Researcher: The target is the DUF35 domain-containing protein from Mycolicibacterium thermoresistibile.

Target sequence: MMVDLDARHFSPAARGELWLPRCPRCHRWWWYPTEFGPCCASGYEWVEVPASGHVFTTTEVHRRFVDDFEIPYRVGLVIPDAAPEIRLVVRFRGRPQVGTPVRLDGVATTGAGSALVFAPA

Starting nanobody, numbered sequentially along the chain: QVQLVESGGGLVQAGDSLRLSCAASGRTSSHLGDGWFRQALGKEREFVAVIKRSGGSTYYTDSVKGRFTISRDNAKNTVYLQMNSLKPEDTAVYYCARILALTLDPSGWVNDAGYWGQGTQVTVSS

Computed backbone of the complex, before any changes:
């Protein structure tokens, strides 16, 4: 089963809603969801959670991989408050430090795909 | 951390109105919203109404749509359930709760609610 991340994850995120996949039986969170499903079931349930987390890693990108992005820009990993076992690959607005709180602040969409944008909370 | 206290329940006649209040105290925590649930004697606790903190969207179980209204007063940290045109089948203990997660199927919302209040009895006589 192919997962439609645009419908399940990115479109809601553009509205400020963070939706994440979990096992419907044991409630373990999964990222990146696969066509094979989670640990105890054949598919994921998608669940809206608070759109908050903290910075796990951050780095600055100085090479132009995407024509639509100003360089330099910041990317990294966010640990969602509700789902501490997963790490979301995101773009950062501003310059949040590792371990500091951040909130979902939109989606950046380019020809290369979509990315969540997180900003200091 | 947060504590929720329901009030406003009682005995009323069919067709009457009643307003429930849910006062929150203690530390504010991150959550999606607030909700009212109910449990009739011998039945499972069920979703009644939810209000999201962001955007103020409201959701209702089918049997109360058009009769019940959930609202929130942020200054008082209080959530209300206005219940109009009450029916005997609305008789239940009503609980308020924090909404910690929301699945697409509302039948599961009770499983992702927390910080439950003690409940307030609503009895509607015919």
């Amino acid at each position: 089963m192919m997962v439609d991340l645009d419908a399940r994850h990115f479109s809601p995120a553009a509205r400020g809603e963070l939706w994440l996949p979990r096992c419907p039986r044991c409630h373990r969170w999964w990222w990146y969801p696969t066509e094979f499903g989670p640990c105890c079931a054949s598919g994921y349930e998608w669940v809206e959670v608070p759109a908050s987390g903290h910075v796990f890693t951050t780095t600055e990108v100085h090479r132009r991989f995407v024509d639509d992005f100003e360089i330099p820009y910041r990317v990294g990993l966010v640990i969602p408050d509700a789902a501490p076992e997963i790490r979301l690959v995101v773009r950062f607005r501003g310059r949040p430090q590792v371990g500091t709180p951040v909130r979902l602040d939109g989606v950046a969409t380019t020809g290369a795909g979509s990315a969540l944008v997180f900003a200091p909370a | 951390q947060v504590q929720l206290v329901e009030s406003g329940g009682g005995l009323v006649q069919a067709g009457d109105s009643l307003r429930l209040s849910c006062a929150a105290s203690g530390r504010t925590s991150s959550h999606l919203g607030d909700g009212w649930f109910r449990q009739a004697l011998g039945k499972e606790r069920e979703f009644v109404a939810v209000i999201k903190r962001s955007g103020g969207s409201t959701y209702y179980t089918d049997s109360v749509k058009g009769r019940f209204t959930i609202s929130r007063d942020n200054a008082k940290n209080t959530v209300y359930l206005q219940m109009n045109s009450l029916k005997p089948e609305d008789t239940a203990v009503y609980y308020c709760a924090r909404i910690l997660a929301l699945t697409l199927d509302p039948s599961g919302w009770v499983n992702d609610a927390g910080y439950w209040g003690q409940g307030t009895q609503v009895t509607v006589s015919s």

Modeller: All structures and outcomes here come from a structural model, so they are plausible predictions that no measurement has verified.

Researcher: The first trial is Leu32→Phe + Leu104→Ile. In the binder's CDR1, Leu32 rests against the target's Glu48, Val49 and Pro50, while Leu104 in CDR3 lies on the target's Trp19. What happens?

Modeller: The variant is predicted to bind more weakly, so the starting design remains the running best. It has no reliable placement on the target, and either substitution could be responsible.

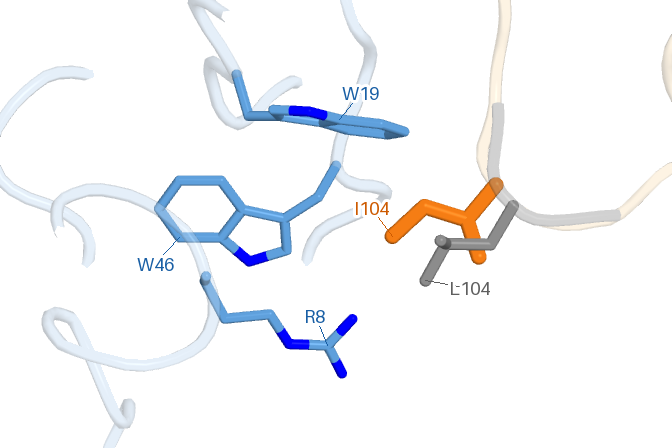
Leu104→Ile near the target's Arg8, Trp19 and Trp46, with the old side chain gray, the new one orange and target residues blue, as in all close-ups. Here and below, any dashes link polar atoms that lie close in one sampled model; the discussion ignores those that don't recur across predictions.

Researcher: What about Leu102→Ile in CDR3? The leucine's backbone hydrogen-bonds to the backbone of the target's Glu48.

Modeller: It comes out behind in the prediction and is dropped. The binding arrangement is uncertain, so contacts offer no explanation. Isoleucine branches right next to the backbone, which might disturb the loop's approach to the target strand.

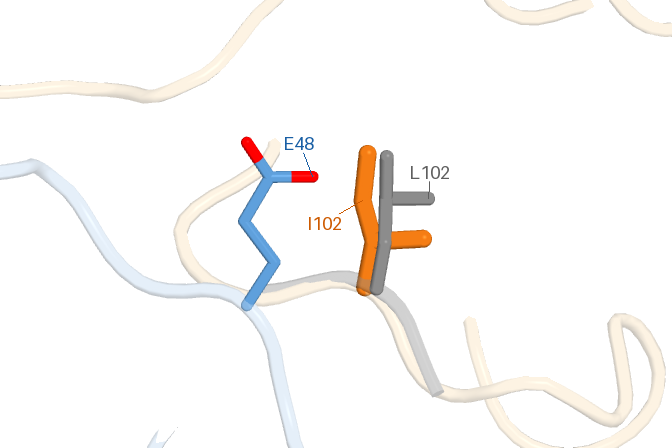
Leu102→Ile beside the target's Glu48.

Researcher: Next is Ala101→Gly, also in CDR3, where the alanine only grazes the target's Val47, Glu48 and Val49.

Modeller: The predicted effect is strongly positive, and this becomes the running best. Gly101 still brushes Val47 and Glu48, so no new contact accounts for the gain. Glycine allows backbone angles that are costly for alanine, which may help the loop settle against the strand.

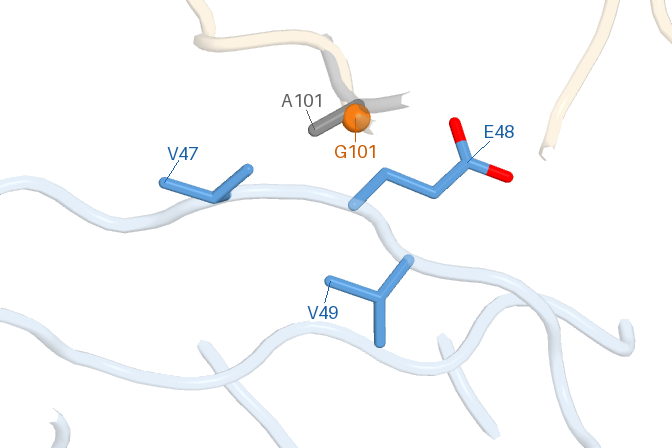
Ala101→Gly with the target's Val47, Glu48 and Val49.

Researcher: How does Leu100→Ile + Thr103→Val fare? Both are in CDR3. Leu100 lightly touches the target's Val49 and Pro50, and Thr103 skims its Trp19, Arg22, Glu45, Trp46 and Val47.

Modeller: The pair falls far behind in the prediction and is discarded. The model cannot place it with confidence, and the two effects cannot be separated. Chemically modest substitutions can evidently matter even where contact is light.

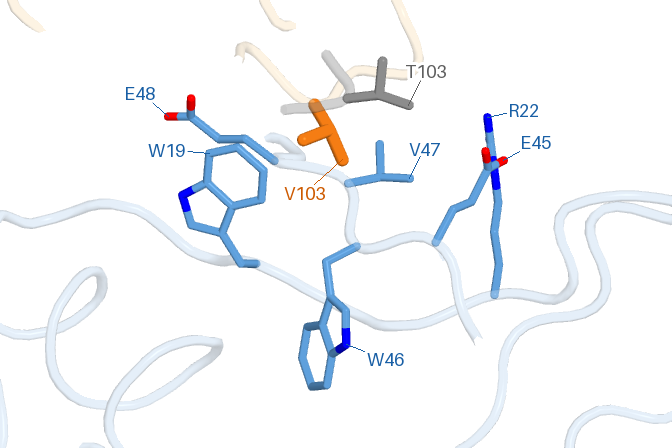
Thr103→Val, with the variant overlaid on the earlier design's pose, among the target's Trp19, Arg22, Glu45, Trp46, Val47 and Glu48.

Researcher: And Leu104→Glu, which puts a charge on the binder where leucine lies against the target's Trp19?

Modeller: This design is predicted to bind more tightly and takes over as the running best. Glu104 stays against Trp19 and adds a salt bridge to Arg8, on a target helix. Its methylene groups probably preserve some nonpolar contact while the carboxylate pairs with a charge that leucine could not use.

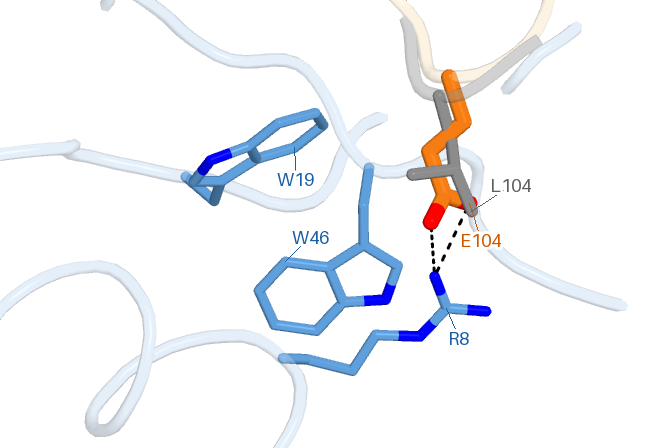
Leu104→Glu with the target's Arg8, Trp19 and Trp46.

Researcher: In CDR1, Ser30 hydrogen-bonds to the target's Ser52 and Asp81 and sits snugly against that aspartate. What does Ser30→Gly do?

Modeller: The prediction is essentially unchanged, and the running best keeps its serine. Gly30 loses both hydrogen bonds and merely grazes the target's Pro50. Those bonds may be worth little because water can satisfy the same polar groups.

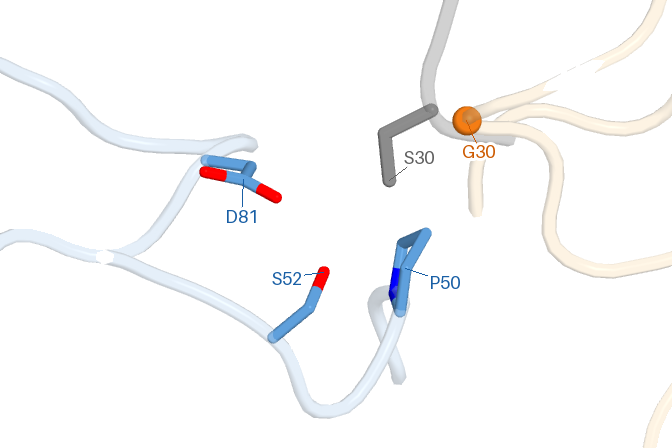
Ser30→Gly with the target's Pro50, Ser52 and Asp81.

Researcher: What about Leu102→Phe, at the binder position that pairs backbones with the target's Glu48?

Modeller: It is predicted to bind much more weakly, so leucine stays. The backbone hydrogen bond survives, but the binder's Ser30 loses its close fit against Asp81, and Lys52 in CDR2 loses its salt bridge to the target's Glu17. The ring may shift how the binder sits, though these losses need not explain the whole drop.

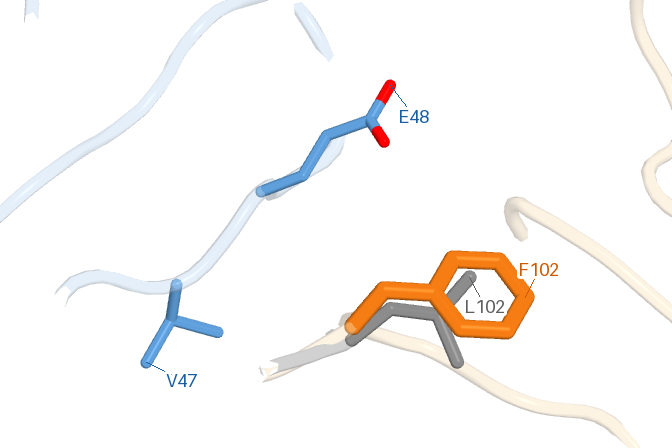
Leu102→Phe beside the target's Val47 and Glu48.

Researcher: Then comes Thr103→Pro + Gly108→His in CDR3. Thr103 has only its light contacts with the target's Trp19, Arg22 and Glu45 through Val47, and Gly108 has no lasting contact.

Modeller: Together they come out ahead in the prediction, and both enter the running best. Pro103 nestles against Glu45 and Val47, and His108 hydrogen-bonds to Glu45. The binder's Glu104 gives up its packing with Trp19 but gains a backbone hydrogen bond to the target's Trp46. The loop seems to align more closely with the strand, although this trial alone cannot divide the credit.

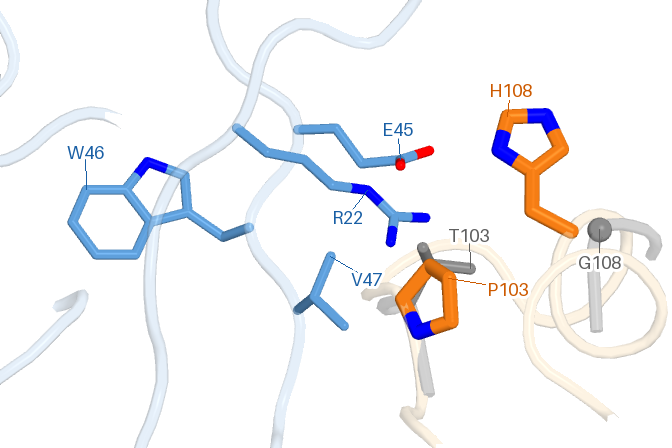
Thr103→Pro + Gly108→His with the target's Arg22, Glu45, Trp46 and Val47.

Researcher: How about His31→Met + Leu102→Trp? His31 in CDR1 brushes the target's Pro50, and Leu102 makes its backbone bond to Glu48.

Modeller: The pair is about level in the prediction, and neither is carried forward. Met31 makes no persistent contact. Trp102 keeps the backbone bond and also leans on Glu48. Elsewhere in the binder, Ser30 gains packing against Pro50, while Lys52 loses its bridge to Glu17. Gains and losses may cancel. Since tryptophan fits in this combination, size alone is unlikely to explain the phenylalanine result.

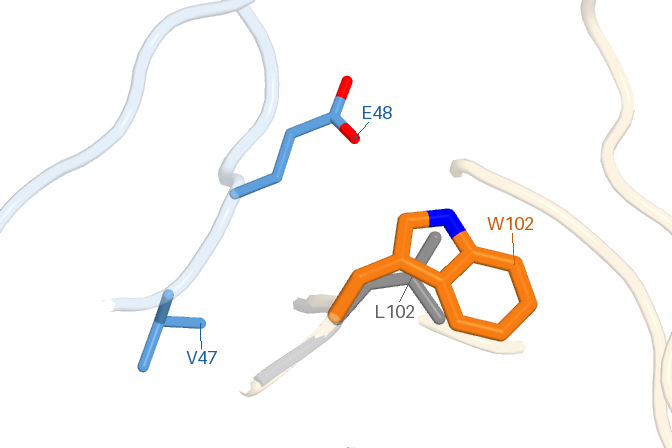
Leu102→Trp beside the target's Val47 and Glu48.

Researcher: What happens with Leu32→Gly? At this stage the binder's leucine rests on the target's Glu48 and Pro50.

Modeller: The predicted effect is strongly negative, and Leu32 is retained. Gly32 has no steady contact, and although the binder's Glu104 returns to Trp19, that does not compensate. The leucine probably supplies important nonpolar packing and may also support the shape of CDR1.

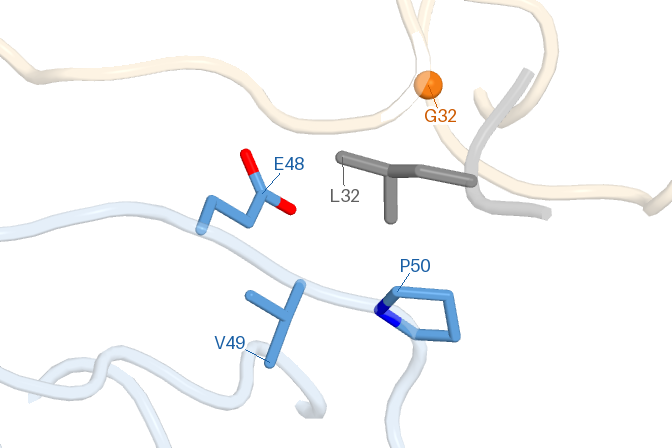
Leu32→Gly with the target's Glu48, Val49 and Pro50.

Researcher: And Pro103→Gly, replacing the binder's ring that sits against the target's Glu45 and Val47?

Modeller: That lands far behind in the prediction and is set aside. Gly103 only skims the target's Trp19, Trp46 and Val47. The binder's Glu104 moves back onto Trp19 and loses its backbone bond to Trp46, and the bond from His108 to Glu45 disappears. Flexibility here seems to undo the alignment with the strand.

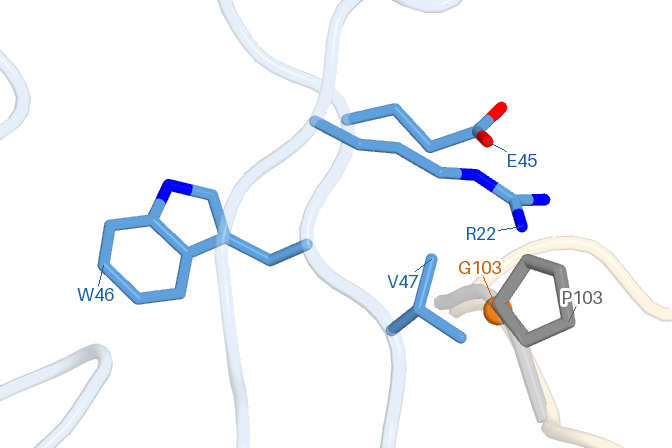
Pro103→Gly with the target's Arg22, Glu45, Trp46 and Val47.

Researcher: Pro103→Thr swaps that same ring for the original residue while keeping the binder's His108. How does it compare?

Modeller: It is predicted to bind more weakly, so proline stays. Thr103 resumes its light contacts, Glu104 returns to Trp19, and the same two hydrogen bonds vanish. This isolates a contribution from proline, which likely holds the loop in a shape that lets its neighbours form those bonds.

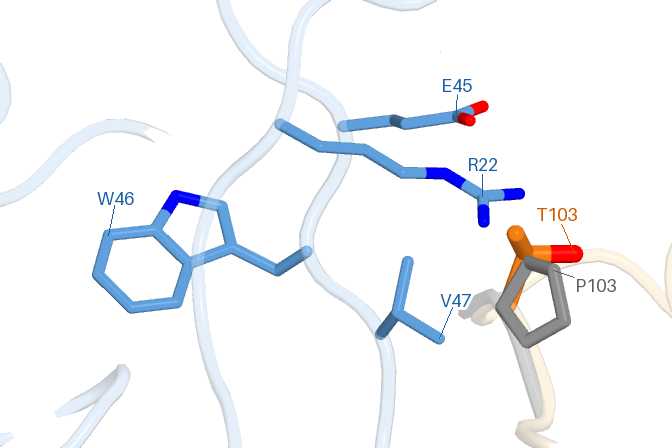
Pro103→Thr with the target's Arg22, Glu45, Trp46 and Val47.

Researcher: In CDR2, Lys52 forms salt bridges with the target's Glu17 and Glu48. What does Lys52→Arg do?

Modeller: There is little predicted difference, and the running best keeps lysine. Arg52 bridges to Glu48 only. A positive charge near that glutamate may be sufficient, which suggests the Glu17 bridge is dispensable.

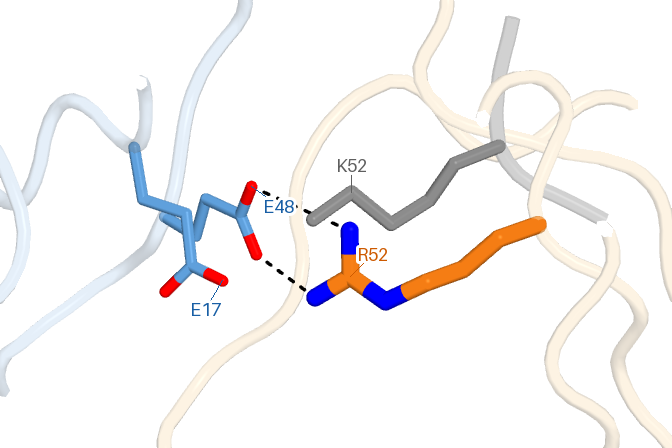
Lys52→Arg with the target's Glu17 and Glu48.

Researcher: Next is His31→Phe, where the binder's histidine just brushes the target's Pro50.

Modeller: Phenylalanine comes out ahead in the prediction and joins the running best. It touches Pro50 just as lightly, so the contacts do not explain the gain. A less polar ring might suit the proline's surroundings or steady CDR1.

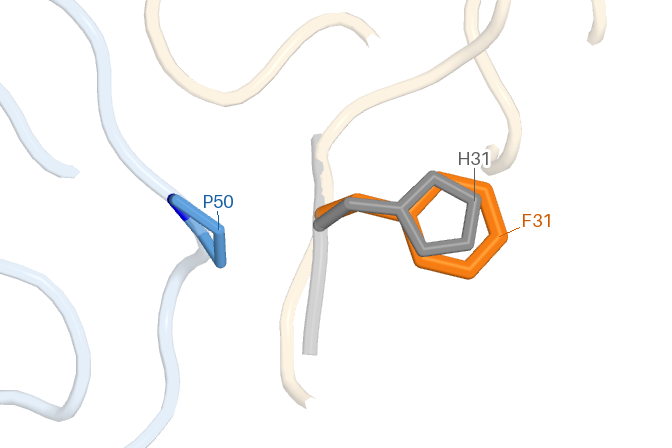
His31→Phe beside the target's Pro50.

Researcher: What about Leu32→Phe by itself? The binder's leucine now lies against the target's Glu48, Val49 and Pro50.

Modeller: The predicted effect is negative, so it is not kept. Phe32 meets the same three residues, but the binder's Lys52 loses its bridge to Glu17, while its Asp112 is no longer near the like charge of the target's Glu45. Taken with the glycine result, this suggests that the site needs a side chain and suits leucine's shape better than a flat ring.

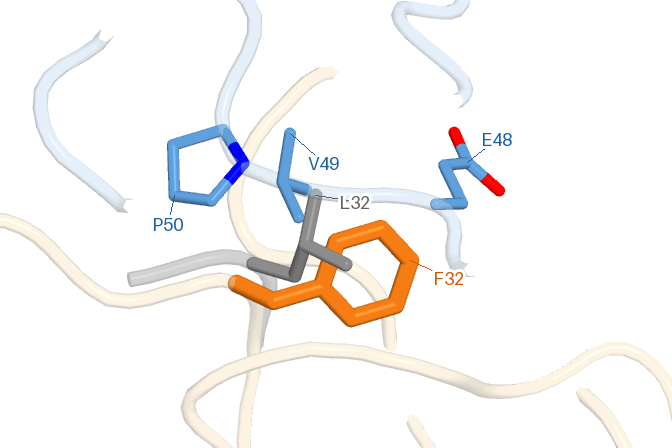
Leu32→Phe with the target's Glu48, Val49 and Pro50.

Researcher: How does Leu102→Val + Asp112→Asn fare? Leu102 bonds to the backbone of the target's Glu48. Asp112, in CDR3, forms a salt bridge with the target's Arg22 but also lies near the negative Glu45.

Modeller: The pair is predicted to bind far more weakly and is dropped. Val102 keeps the backbone bond, and Asn112 avoids the repulsion but only hydrogen-bonds to Arg22. The binder also loses Ser30's fit against Asp81 and Lys52's bridge to Glu17. The missing charge, valine's branching near the backbone, or both could be at fault.

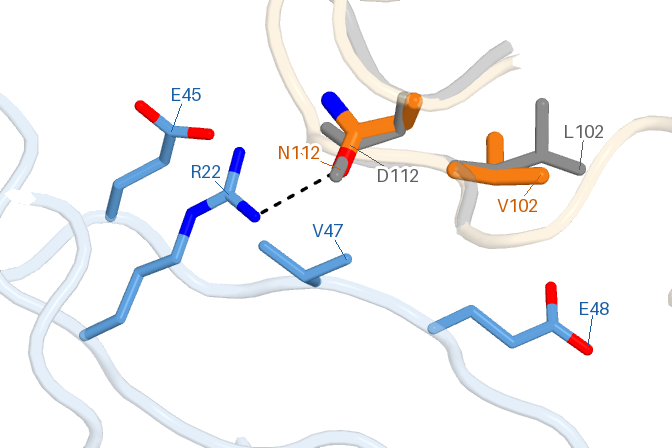
Leu102→Val + Asp112→Asn with the target's Arg22, Glu45, Val47 and Glu48.

Researcher: And Lys52→Tyr, at the binder residue that bridges the target's Glu17 and Glu48?

Modeller: It comes out far behind in the prediction, so lysine remains. No dependable binding arrangement emerges. Since arginine is tolerated, the likely cause is the loss of positive charge between two glutamates, though the ring may also fit poorly.

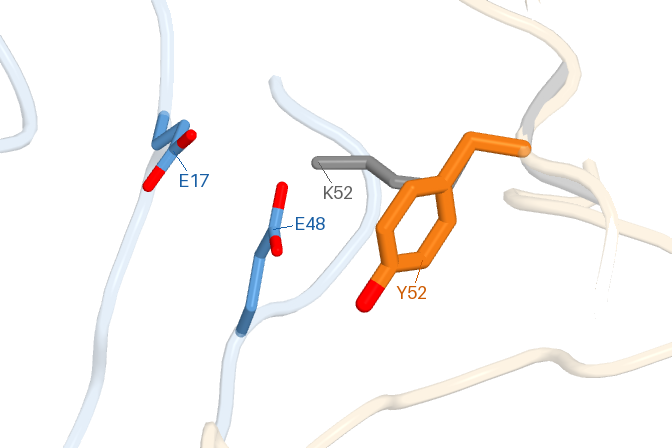
Lys52→Tyr, with the variant overlaid on the earlier design's pose, near the target's Glu17 and Glu48.

Researcher: Which design is best overall?

Modeller: The one carrying His31→Phe + Ala101→Gly + Thr103→Pro + Leu104→Glu + Gly108→His. It is predicted to bind much more tightly than the starting design, and its interface is modelled with confidence.

Its sequence is: QVQLVESGGGLVQAGDSLRLSCAASGRTSSFLGDGWFRQALGKEREFVAVIKRSGGSTYYTDSVKGRFTISRDNAKNTVYLQMNSLKPEDTAVYYCARILGLPEDPSHWVNDAGYWGQGTQVTVSS

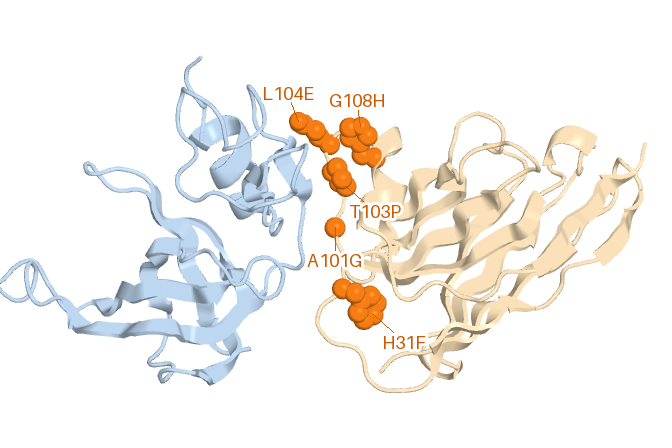
The whole final complex, with the target pale blue, the binder pale orange and the side chains that differ from the start as orange spheres.

Researcher: So what does this target want from a binder?

Modeller: The predictions favor a CDR3 that lies along the target strand from Glu45 to Glu48, with backbone hydrogen bonds from the binder's Leu102 to Glu48 and from its Glu104 to Trp46. Glycine at 101 and proline at 103 appear to shape that loop. The separate value of His108 is unresolved, and its hydrogen bond is not among the final design's main contacts.

Around the strand, the predictions favor complementary charges on the binder: glutamate at 104 for the target's Arg8, lysine or arginine at 52 for Glu48, and probably aspartate at 112 for Arg22. In CDR1 they favor leucine at 32 against the target's Glu48, Val49 and Pro50, and phenylalanine at 31, while Ser30's hydrogen bonds seem optional.

They argue against glycine or phenylalanine at 32, tyrosine at 52, isoleucine or phenylalanine at 102, and giving up the proline at 103.